# Mutating a nanobody against a polymerase beta nucleotidyltransferase domain

The target is a polymerase beta nucleotidyltransferase domain-containing protein from Gammaproteobacteria.

Target sequence: MIDLRDKDENAIIKIAIQTLGNNAEVWAYGSRVNGSSHDASDLDLVIKTPSNNPLLAEQLTKFKLGLQESNIPINVQSLDWNAIPENFKKNILMNYVVLIGGN

Starting nanobody, numbered sequentially along the chain: QVQLVESGGGLVQPGGSLRLSCVASGFTVRTYDMNWFRQAPGKEREFVAGVDALDGETYYADSVKGRFTVSRDDAKNTVYLQMNSLKPEDTGVYYCKRVARRGIPALWGQGTQVTVSS

The two are predicted to dock like this:
């Protein structure tokens, strides 16, 4: 489960569909997923695309802009899975929630 | 009633192979990210391998890359872990996990024991 308001979760999903299309999964991880969050905790997201169809910089920029223009009241960090260190990936894989997965 | 049941574990010599199965009931594995984890005695559970719902992309822990292969058989509603070139450090209880989705919590199997010893 994600410690996140339904309306914020719905907004993230809508923005993800509009900017990332059907080529991506969006994963939540960190304190809001592992039970250590509080109301001011960041929401940590990573965007995972197939290795043969990598995330374009334009897509990530549009996703972040959509979040910035929304009414989501918490800080949302968004990372490209392919741009983070392997040790960081290991930590994410321990506990994540799929918000958007390839409709 | 939703559940995951792992099988195929056992005792094997170093260098050997095993194929684990994870049979799902009450839901369709195709629509979820499905992961394998393992836990050695006295250690924390660690990620081993996974397959995504998007297009079947696979992921592996560095310690098993090139030796293990995760796969999915949609017709049998089953996820497999083919383990080759097994090492003593691969010993542990292997768990199948249905990764949490929006509004749907994670689901764990009961585990299957794998023991690699000379």

Nothing here is measured in the laboratory: all structures and effects on binding are a model's predictions.

## CDR3 near the target's N terminus

The starting nanobody is the first parent, the sequence to which mutations are added and against which they are judged. The first design changes G to F at position 103 in CDR3, where the glycine only grazes the target's M1. It scores level with the parent and is set aside. The phenylalanine also just brushes M1, so the added ring seems to find little to rest against.

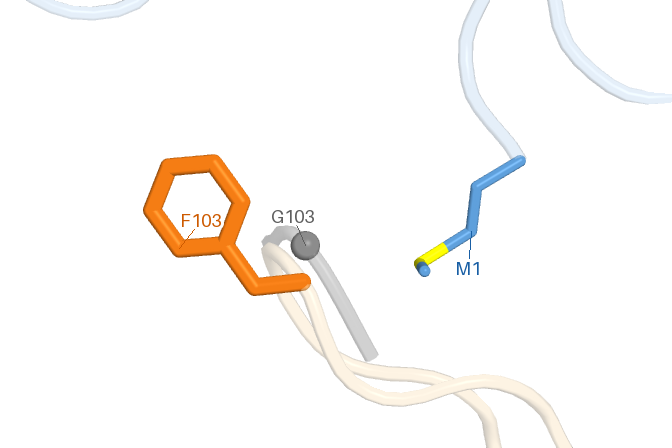
G to F at position 103 beside target M1, with the old side chain in gray, the new one in orange and target residues in blue. The close-ups each come from a single predicted structure, whose polar contacts are dashed; the text follows the consensus of the predictions, so the two can differ.

## CDR2 and CDR1 around the target's E25

The next design changes L to N at position 54 in CDR2. This leucine lies against the target's N23, A24, E25, P50 and G102, and its backbone hydrogen-bonds to E25. The design scores far below the parent, and the model cannot place it reliably. Asparagine is close to leucine in size but polar, which suggests that this spot needs a nonpolar surface.

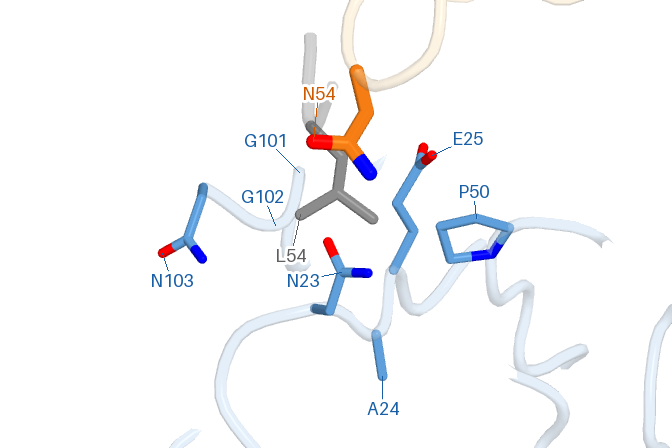
L to N at position 54, with target N23, A24, E25, P50 and G102.

Two acids change together: D to T at position 33 in CDR1 and D to Q at position 52. Both sit near the target's similarly charged E25, and D33 also hydrogen-bonds to target Y96 and touches V98. The pair comes out far behind in the prediction, with no dependable binding pose. Removing apparent repulsion may sacrifice something more useful, such as the bond to Y96, though the two mutations cannot be separated.

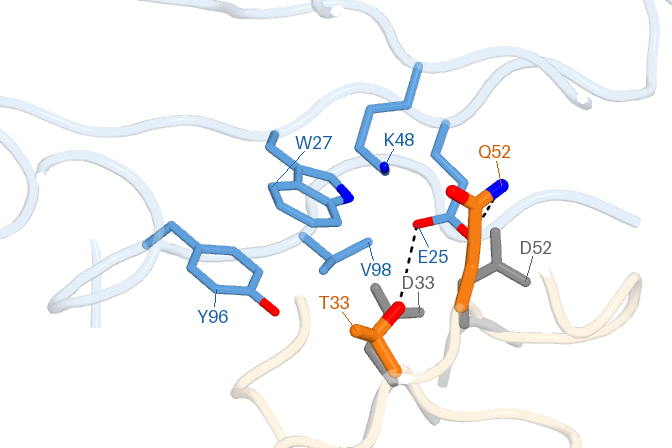
D to T at position 33 and D to Q at position 52, with target E25, W27, K48, Y96 and V98.

Another design combines D to S at position 52 with L to Y at position 54, replacing the acid near target E25 and the leucine that spans N23 to G102. It ties with the parent, which stays. The serine hardly reaches E25, while the tyrosine covers much of the leucine's patch and hydrogen-bonds to target N23. The nanobody's Y59 gains target L93, but its D33 loses V98 and its D55 loses P50, so gains and losses may cancel.

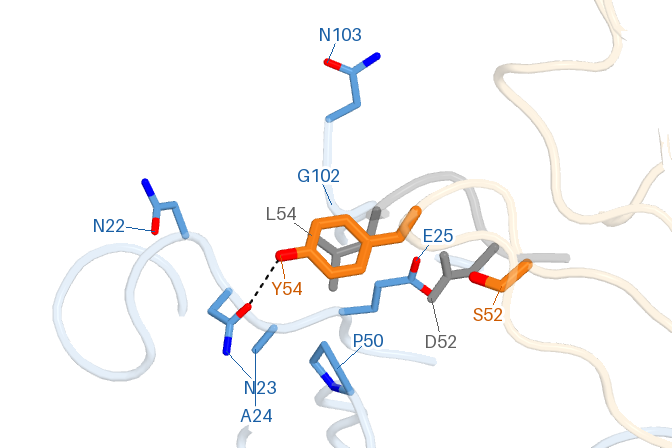
L to Y at position 54 and D to S at position 52, with target N23, E25, P50 and G102.

Next come Y to F at position 32 and D to F at position 55. Y32 has no lasting contact with the target, and D55 rests against target P50. This design scores above the parent and takes its place, carrying both mutations forward.

F32 still makes no regular contact, but F55 spreads over the target's N23, A24, T49 and P50, taking over some of the surface L54 held. The nanobody's Y59 also gains target L93 and a hydrogen bond to Y96. An aromatic ring plausibly covers this uncharged patch better than a short acid, although neither mutation is tested alone.

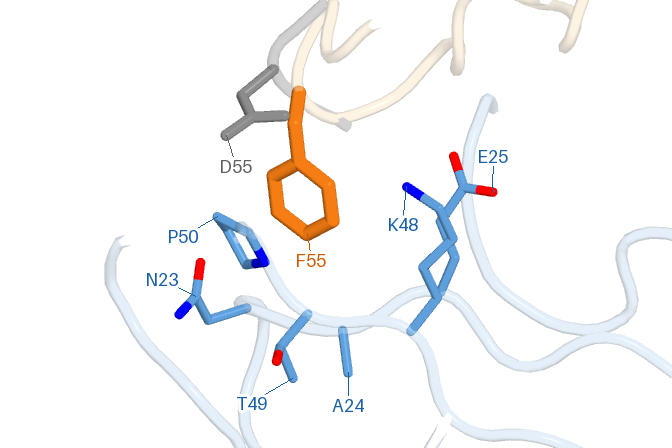
D to F at position 55, with target N23, A24, T49 and P50.

On this parent, the mutations are A to N at position 53 and Y to W at position 59. The backbone of A53 hydrogen-bonds to target E25, while Y59 touches W27, K48 and L93 and bonds to Y96. The result scores below the parent. The new asparagine bonds to the backbone of target G102 instead of E25, and the tryptophan keeps only W27 and K48. The larger ring may fit poorly, but either mutation could be responsible.

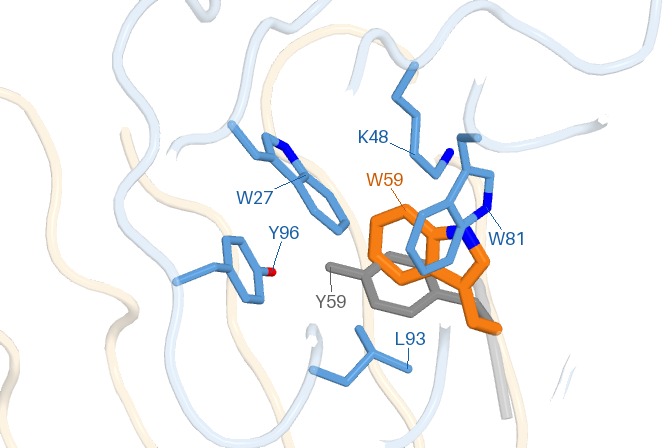
Y to W at position 59, with target W27, K48, W81, L93 and Y96.

## CDR1 and the neighboring loops

This design changes D to M at position 33 and R to K at position 101 in CDR3. D33 touches target V98 and bonds to Y96, while R101 lies against target V98 and N103 and bonds to the backbone of G102. It falls far below the parent, and the predicted complex is too uncertain to read. Lysine preserves arginine's charge, whereas methionine discards the carboxylate, so position 33 is the likelier cause.

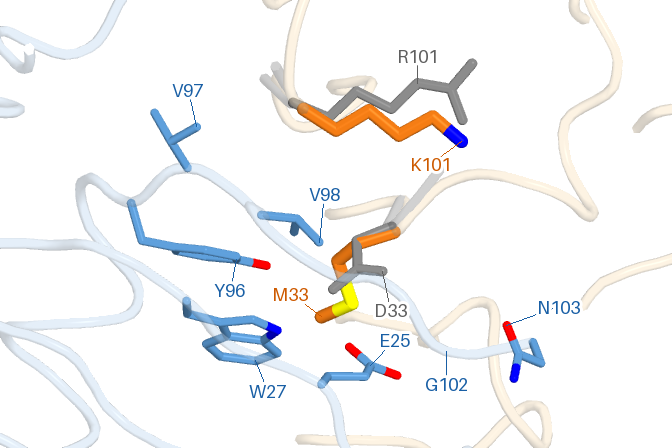
D to M at position 33 and R to K at position 101, with target E25, Y96, V98, G102 and N103.

The next pair is N to D at position 35 and F to R at position 55. N35 hydrogen-bonds to target Y96, and F55 covers N23, A24, T49 and P50. The design comes out behind in the prediction. D35 keeps the bond to Y96, but the nanobody's D33 loses its own. The arginine offers a hydrogen bond to target N23 in place of the ring's broad contact, probably a poor trade.

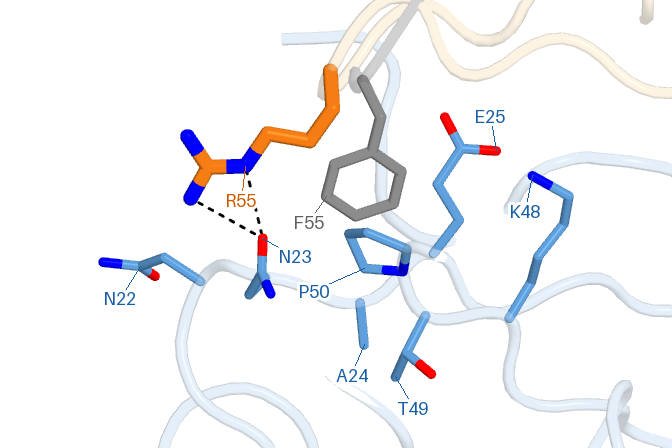
F to R at position 55, with target N23, A24, T49 and P50.

T to N at position 31 is then combined with L to Y at position 54. T31 only skims the target's G102 and N103, and L54 touches E25 and bonds to it through the backbone. This design scores below the parent. N31 settles against target N103, and Y54 keeps E25 while adding a bond to the backbone of N22. These contacts do not explain the drop.

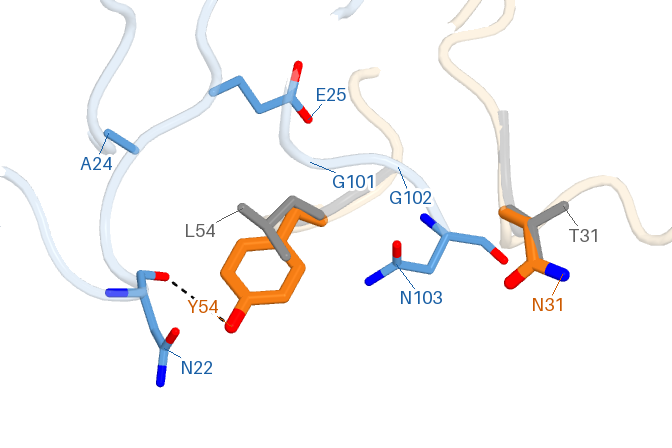
L to Y at position 54 and T to N at position 31, with target N22, E25, G102 and N103.

## CDR3 along the target's C-terminal strand

A single mutation follows, A to S at position 100. The alanine touches target V97 and pairs backbone to backbone with V98. The parent comes out ahead in the prediction. Serine preserves both interactions, but the nanobody's R101 loses contact with V98. A hydroxyl beside a valine may be costly, since burying it means stripping away its water.

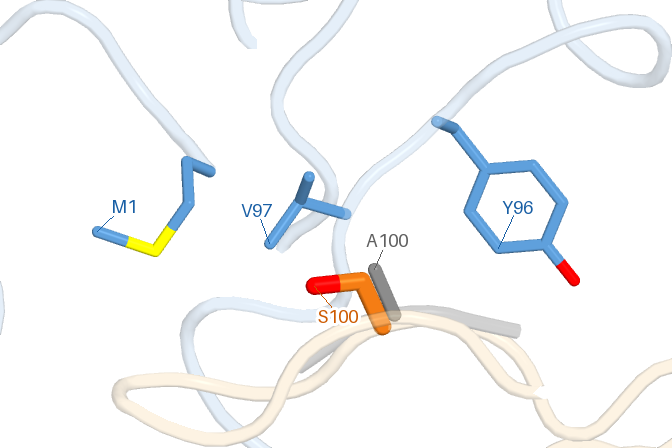
A to S at position 100, with target M1, Y96 and V97.

The next design changes R to S at position 102. The arginine lies along the target's E9 and I13, forms a salt bridge with E9 and pairs its backbone with V98. The design scores about the same as the parent and is not kept. Serine holds the backbone pairing and hydrogen-bonds to E9, while the nanobody's P105 gains target M1 and its R101 loses V98. The salt bridge appears dispensable, as solvent-exposed ones often are.

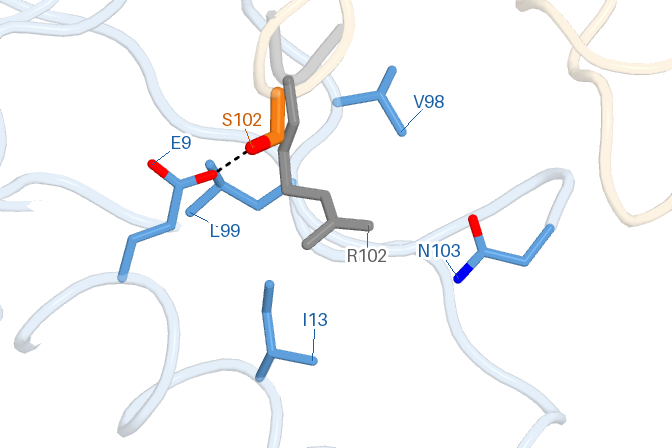
R to S at position 102, with target E9, I13, V98 and L99.

R to S at position 102 now returns together with F to S at position 55, replacing both the arginine at target E9 and the ring across N23, A24, T49 and P50. The combination scores far below the parent. S102 behaves as before, but S55 retains only P50, and the nanobody's A53 and L54 lose their backbone bonds to target E25. Because S102 alone is neutral, the loss points to position 55, whose ring may steady the whole CDR2 loop.

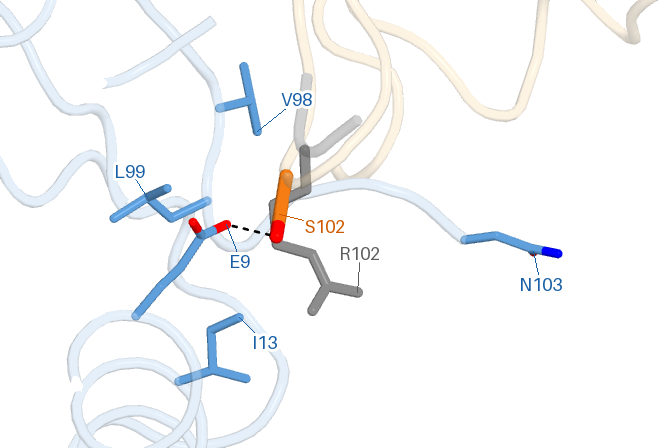
R to S at position 102, with target E9, I13, V98 and L99.

Another design changes R to Y at position 102, again replacing the side chain that meets target E9 and I13. It comes out ahead in the prediction and becomes the parent.

The tyrosine nestles among the target's I2, L4, D6, E9 and L99. It hydrogen-bonds to D6 and to the backbones of L4 and D6, and the pairing with V98 survives. A ring tipped with a hydroxyl seems suited to this partly nonpolar, partly polar site, which neither arginine nor serine occupies in the same way.

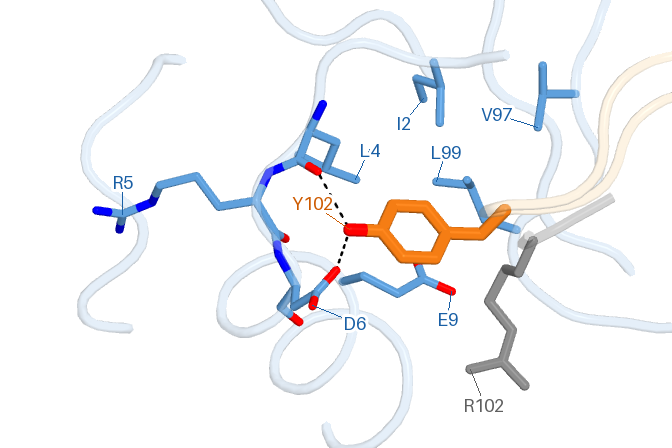
R to Y at position 102, with target I2, L4, D6, E9 and L99.

Next door, the mutation is R to M at position 101. In this parent the arginine touches target G102 and bonds to its backbone. The design scores on a par with the parent, so the arginine stays. Methionine keeps the contact without the bond; the nanobody's T31 gains a backbone bond to target N103, and its D33 loses the bond to Y96. A positive charge seems unnecessary here.

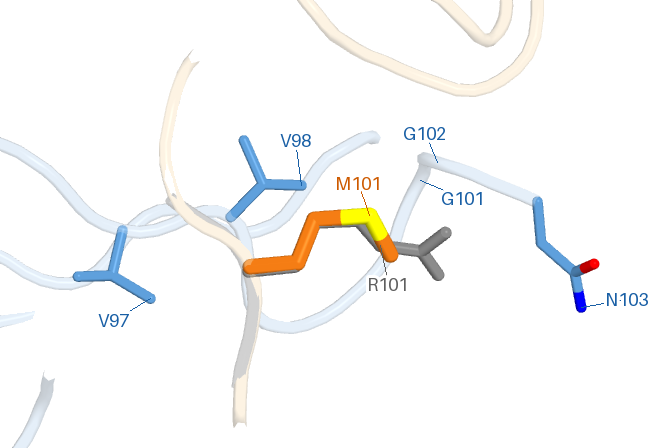
R to M at position 101, with target V97, V98, G102 and N103.

## CDR2 and CDR1 around the target's K48 and Y96

The next design changes Y to I at position 59, where the tyrosine touches the target's W27 and L93 and hydrogen-bonds to Y96. It scores above the parent, and the mutation is carried forward.

Isoleucine keeps L93 and contacts K48 and W81. The nanobody's D33 now also rests against target Y96, while its R101 lets go of G102. A compact, branched side chain may fit this hydrophobic spot better than a ring, consistent with the lower score of the tryptophan design.

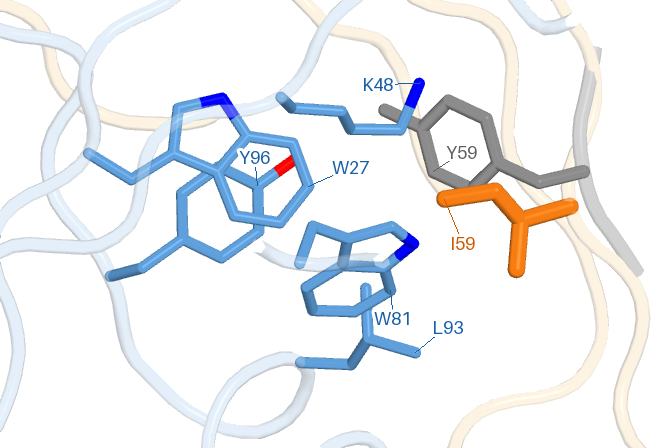
Y to I at position 59, with target W27, K48, W81, L93 and Y96.

The following mutation is E to T at position 57. The glutamate lies against target P50 and S51 and hydrogen-bonds to S51, including its backbone. This design lands behind the parent in the prediction. Threonine only brushes target K48, and the nanobody's F55, I59 and D33 give up close contact with target T49, W81 and Y96, respectively. It is probably too short to hold the S51 loop.

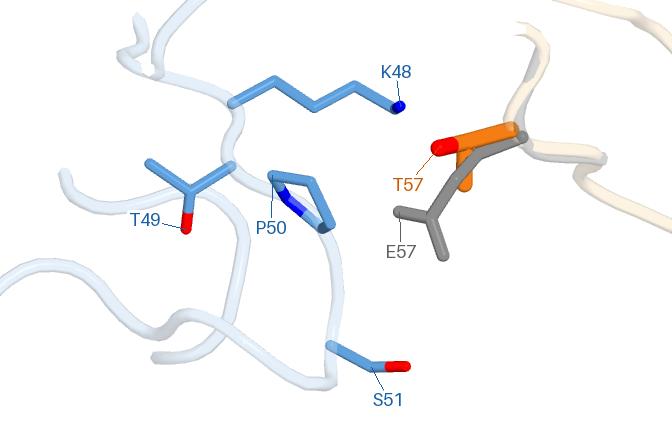
E to T at position 57, with target K48, T49, P50 and S51.

Then comes D to Y at position 52. In this parent the aspartate touches target E25 and forms a salt bridge with K48. The design scores below the parent. Tyrosine lies against W27 and K48, but the salt bridge is gone, as are the hydrogen bonds from the nanobody's N35 to target Y96 and from its A53 to E25. Since an earlier design tolerates serine here, bulk may matter more than the lost charge.

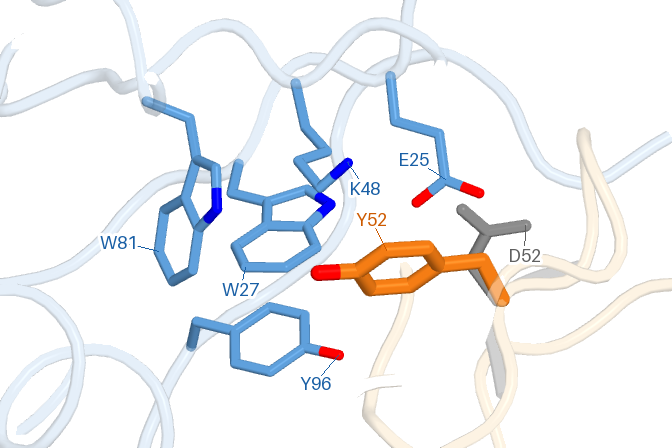
D to Y at position 52, with target E25, W27, K48, W81 and Y96.

Position 33 now changes alone, D to L. The aspartate sits near target E25, touches Y96 and V98 and hydrogen-bonds to Y96. The design comes out far behind in the prediction.

Leucine touches W27, Y96 and V98, but its side chain cannot hydrogen-bond. The nanobody's A53 also loses its bond to target E25, and its F55 slips off A24 and T49. With the threonine and methionine designs, this suggests that the aspartate helps position the loops. The Y96 bond is unlikely to be the whole story, because the M101 design loses it without penalty.

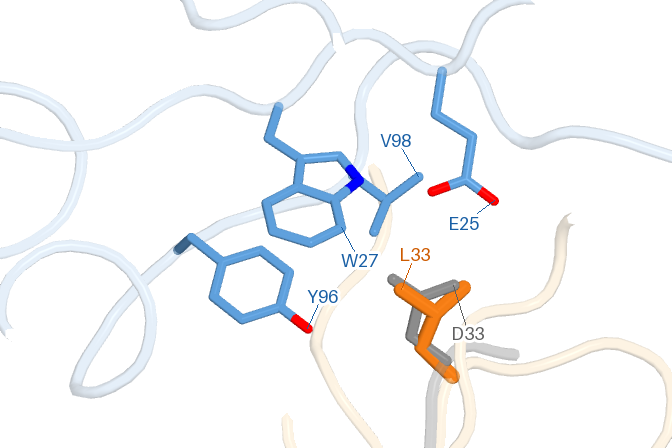
D to L at position 33, with target E25, W27, Y96 and V98.

Another pair is L to E at position 54 and E to K at position 57. L54 touches target A24 and E25 and bonds to E25 through its backbone, while E57 holds P50 and S51. The design scores far below the parent, and the model finds no trustworthy arrangement. Both mutations are plausible causes: one puts an acid beside target E25, and the other removes the S51 partner and brings a positive charge near K48.

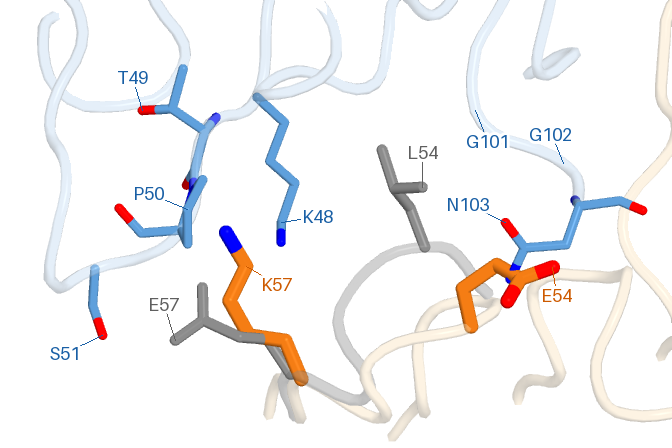
L to E at position 54 and E to K at position 57, laid onto the parent's pose, with target K48, P50, S51 and G102.

## The whole interface

The best design carries Y to F at position 32, D to F at position 55, Y to I at position 59 and R to Y at position 102. It scores far above the starting nanobody, and its interface is predicted with confidence.

Best design: QVQLVESGGGLVQPGGSLRLSCVASGFTVRTFDMNWFRQAPGKEREFVAGVDALFGETIYADSVKGRFTVSRDDAKNTVYLQMNSLKPEDTGVYYCKRVARYGIPALWGQGTQVTVSS

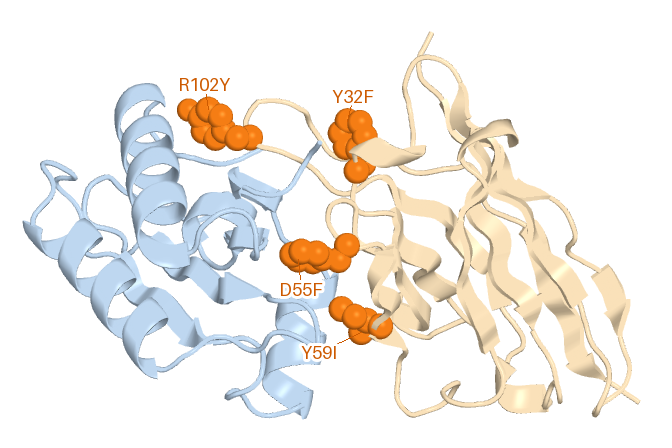
The whole final complex, with the target in pale blue, the nanobody in pale orange and side chains that differ from the start as orange spheres.

The predictions favor side chains shaped to the target's nonpolar patches. On the nanobody, that means phenylalanine at position 55 over target N23, A24, T49 and P50, and isoleucine at position 59 against K48, W81 and L93. Position 102 does best with tyrosine, which combines contact with target I2, L4 and L99 with hydrogen bonds around D6. The framework's F37 and F47, never mutated, rest on target M94 and L93.

They also favor keeping the polar anchors: the nanobody's D33 and N35 at target Y96, its D52 by K48 and its E57 at S51. Backbone bonds run from nanobody positions 53 and 54 to target E25, and from positions 100 and 102 to V98, with leucine preferred at 54 and alanine at 100. Positions 101 and 103 look more permissive.

The predictions argue against replacing D33, despite the nearby acid on the target. They also disfavor asparagine or glutamate at position 54, serine or arginine at 55, a short side chain at 57, serine at 100, and large rings at 52 and 59, though several of these judgments rest on paired mutations.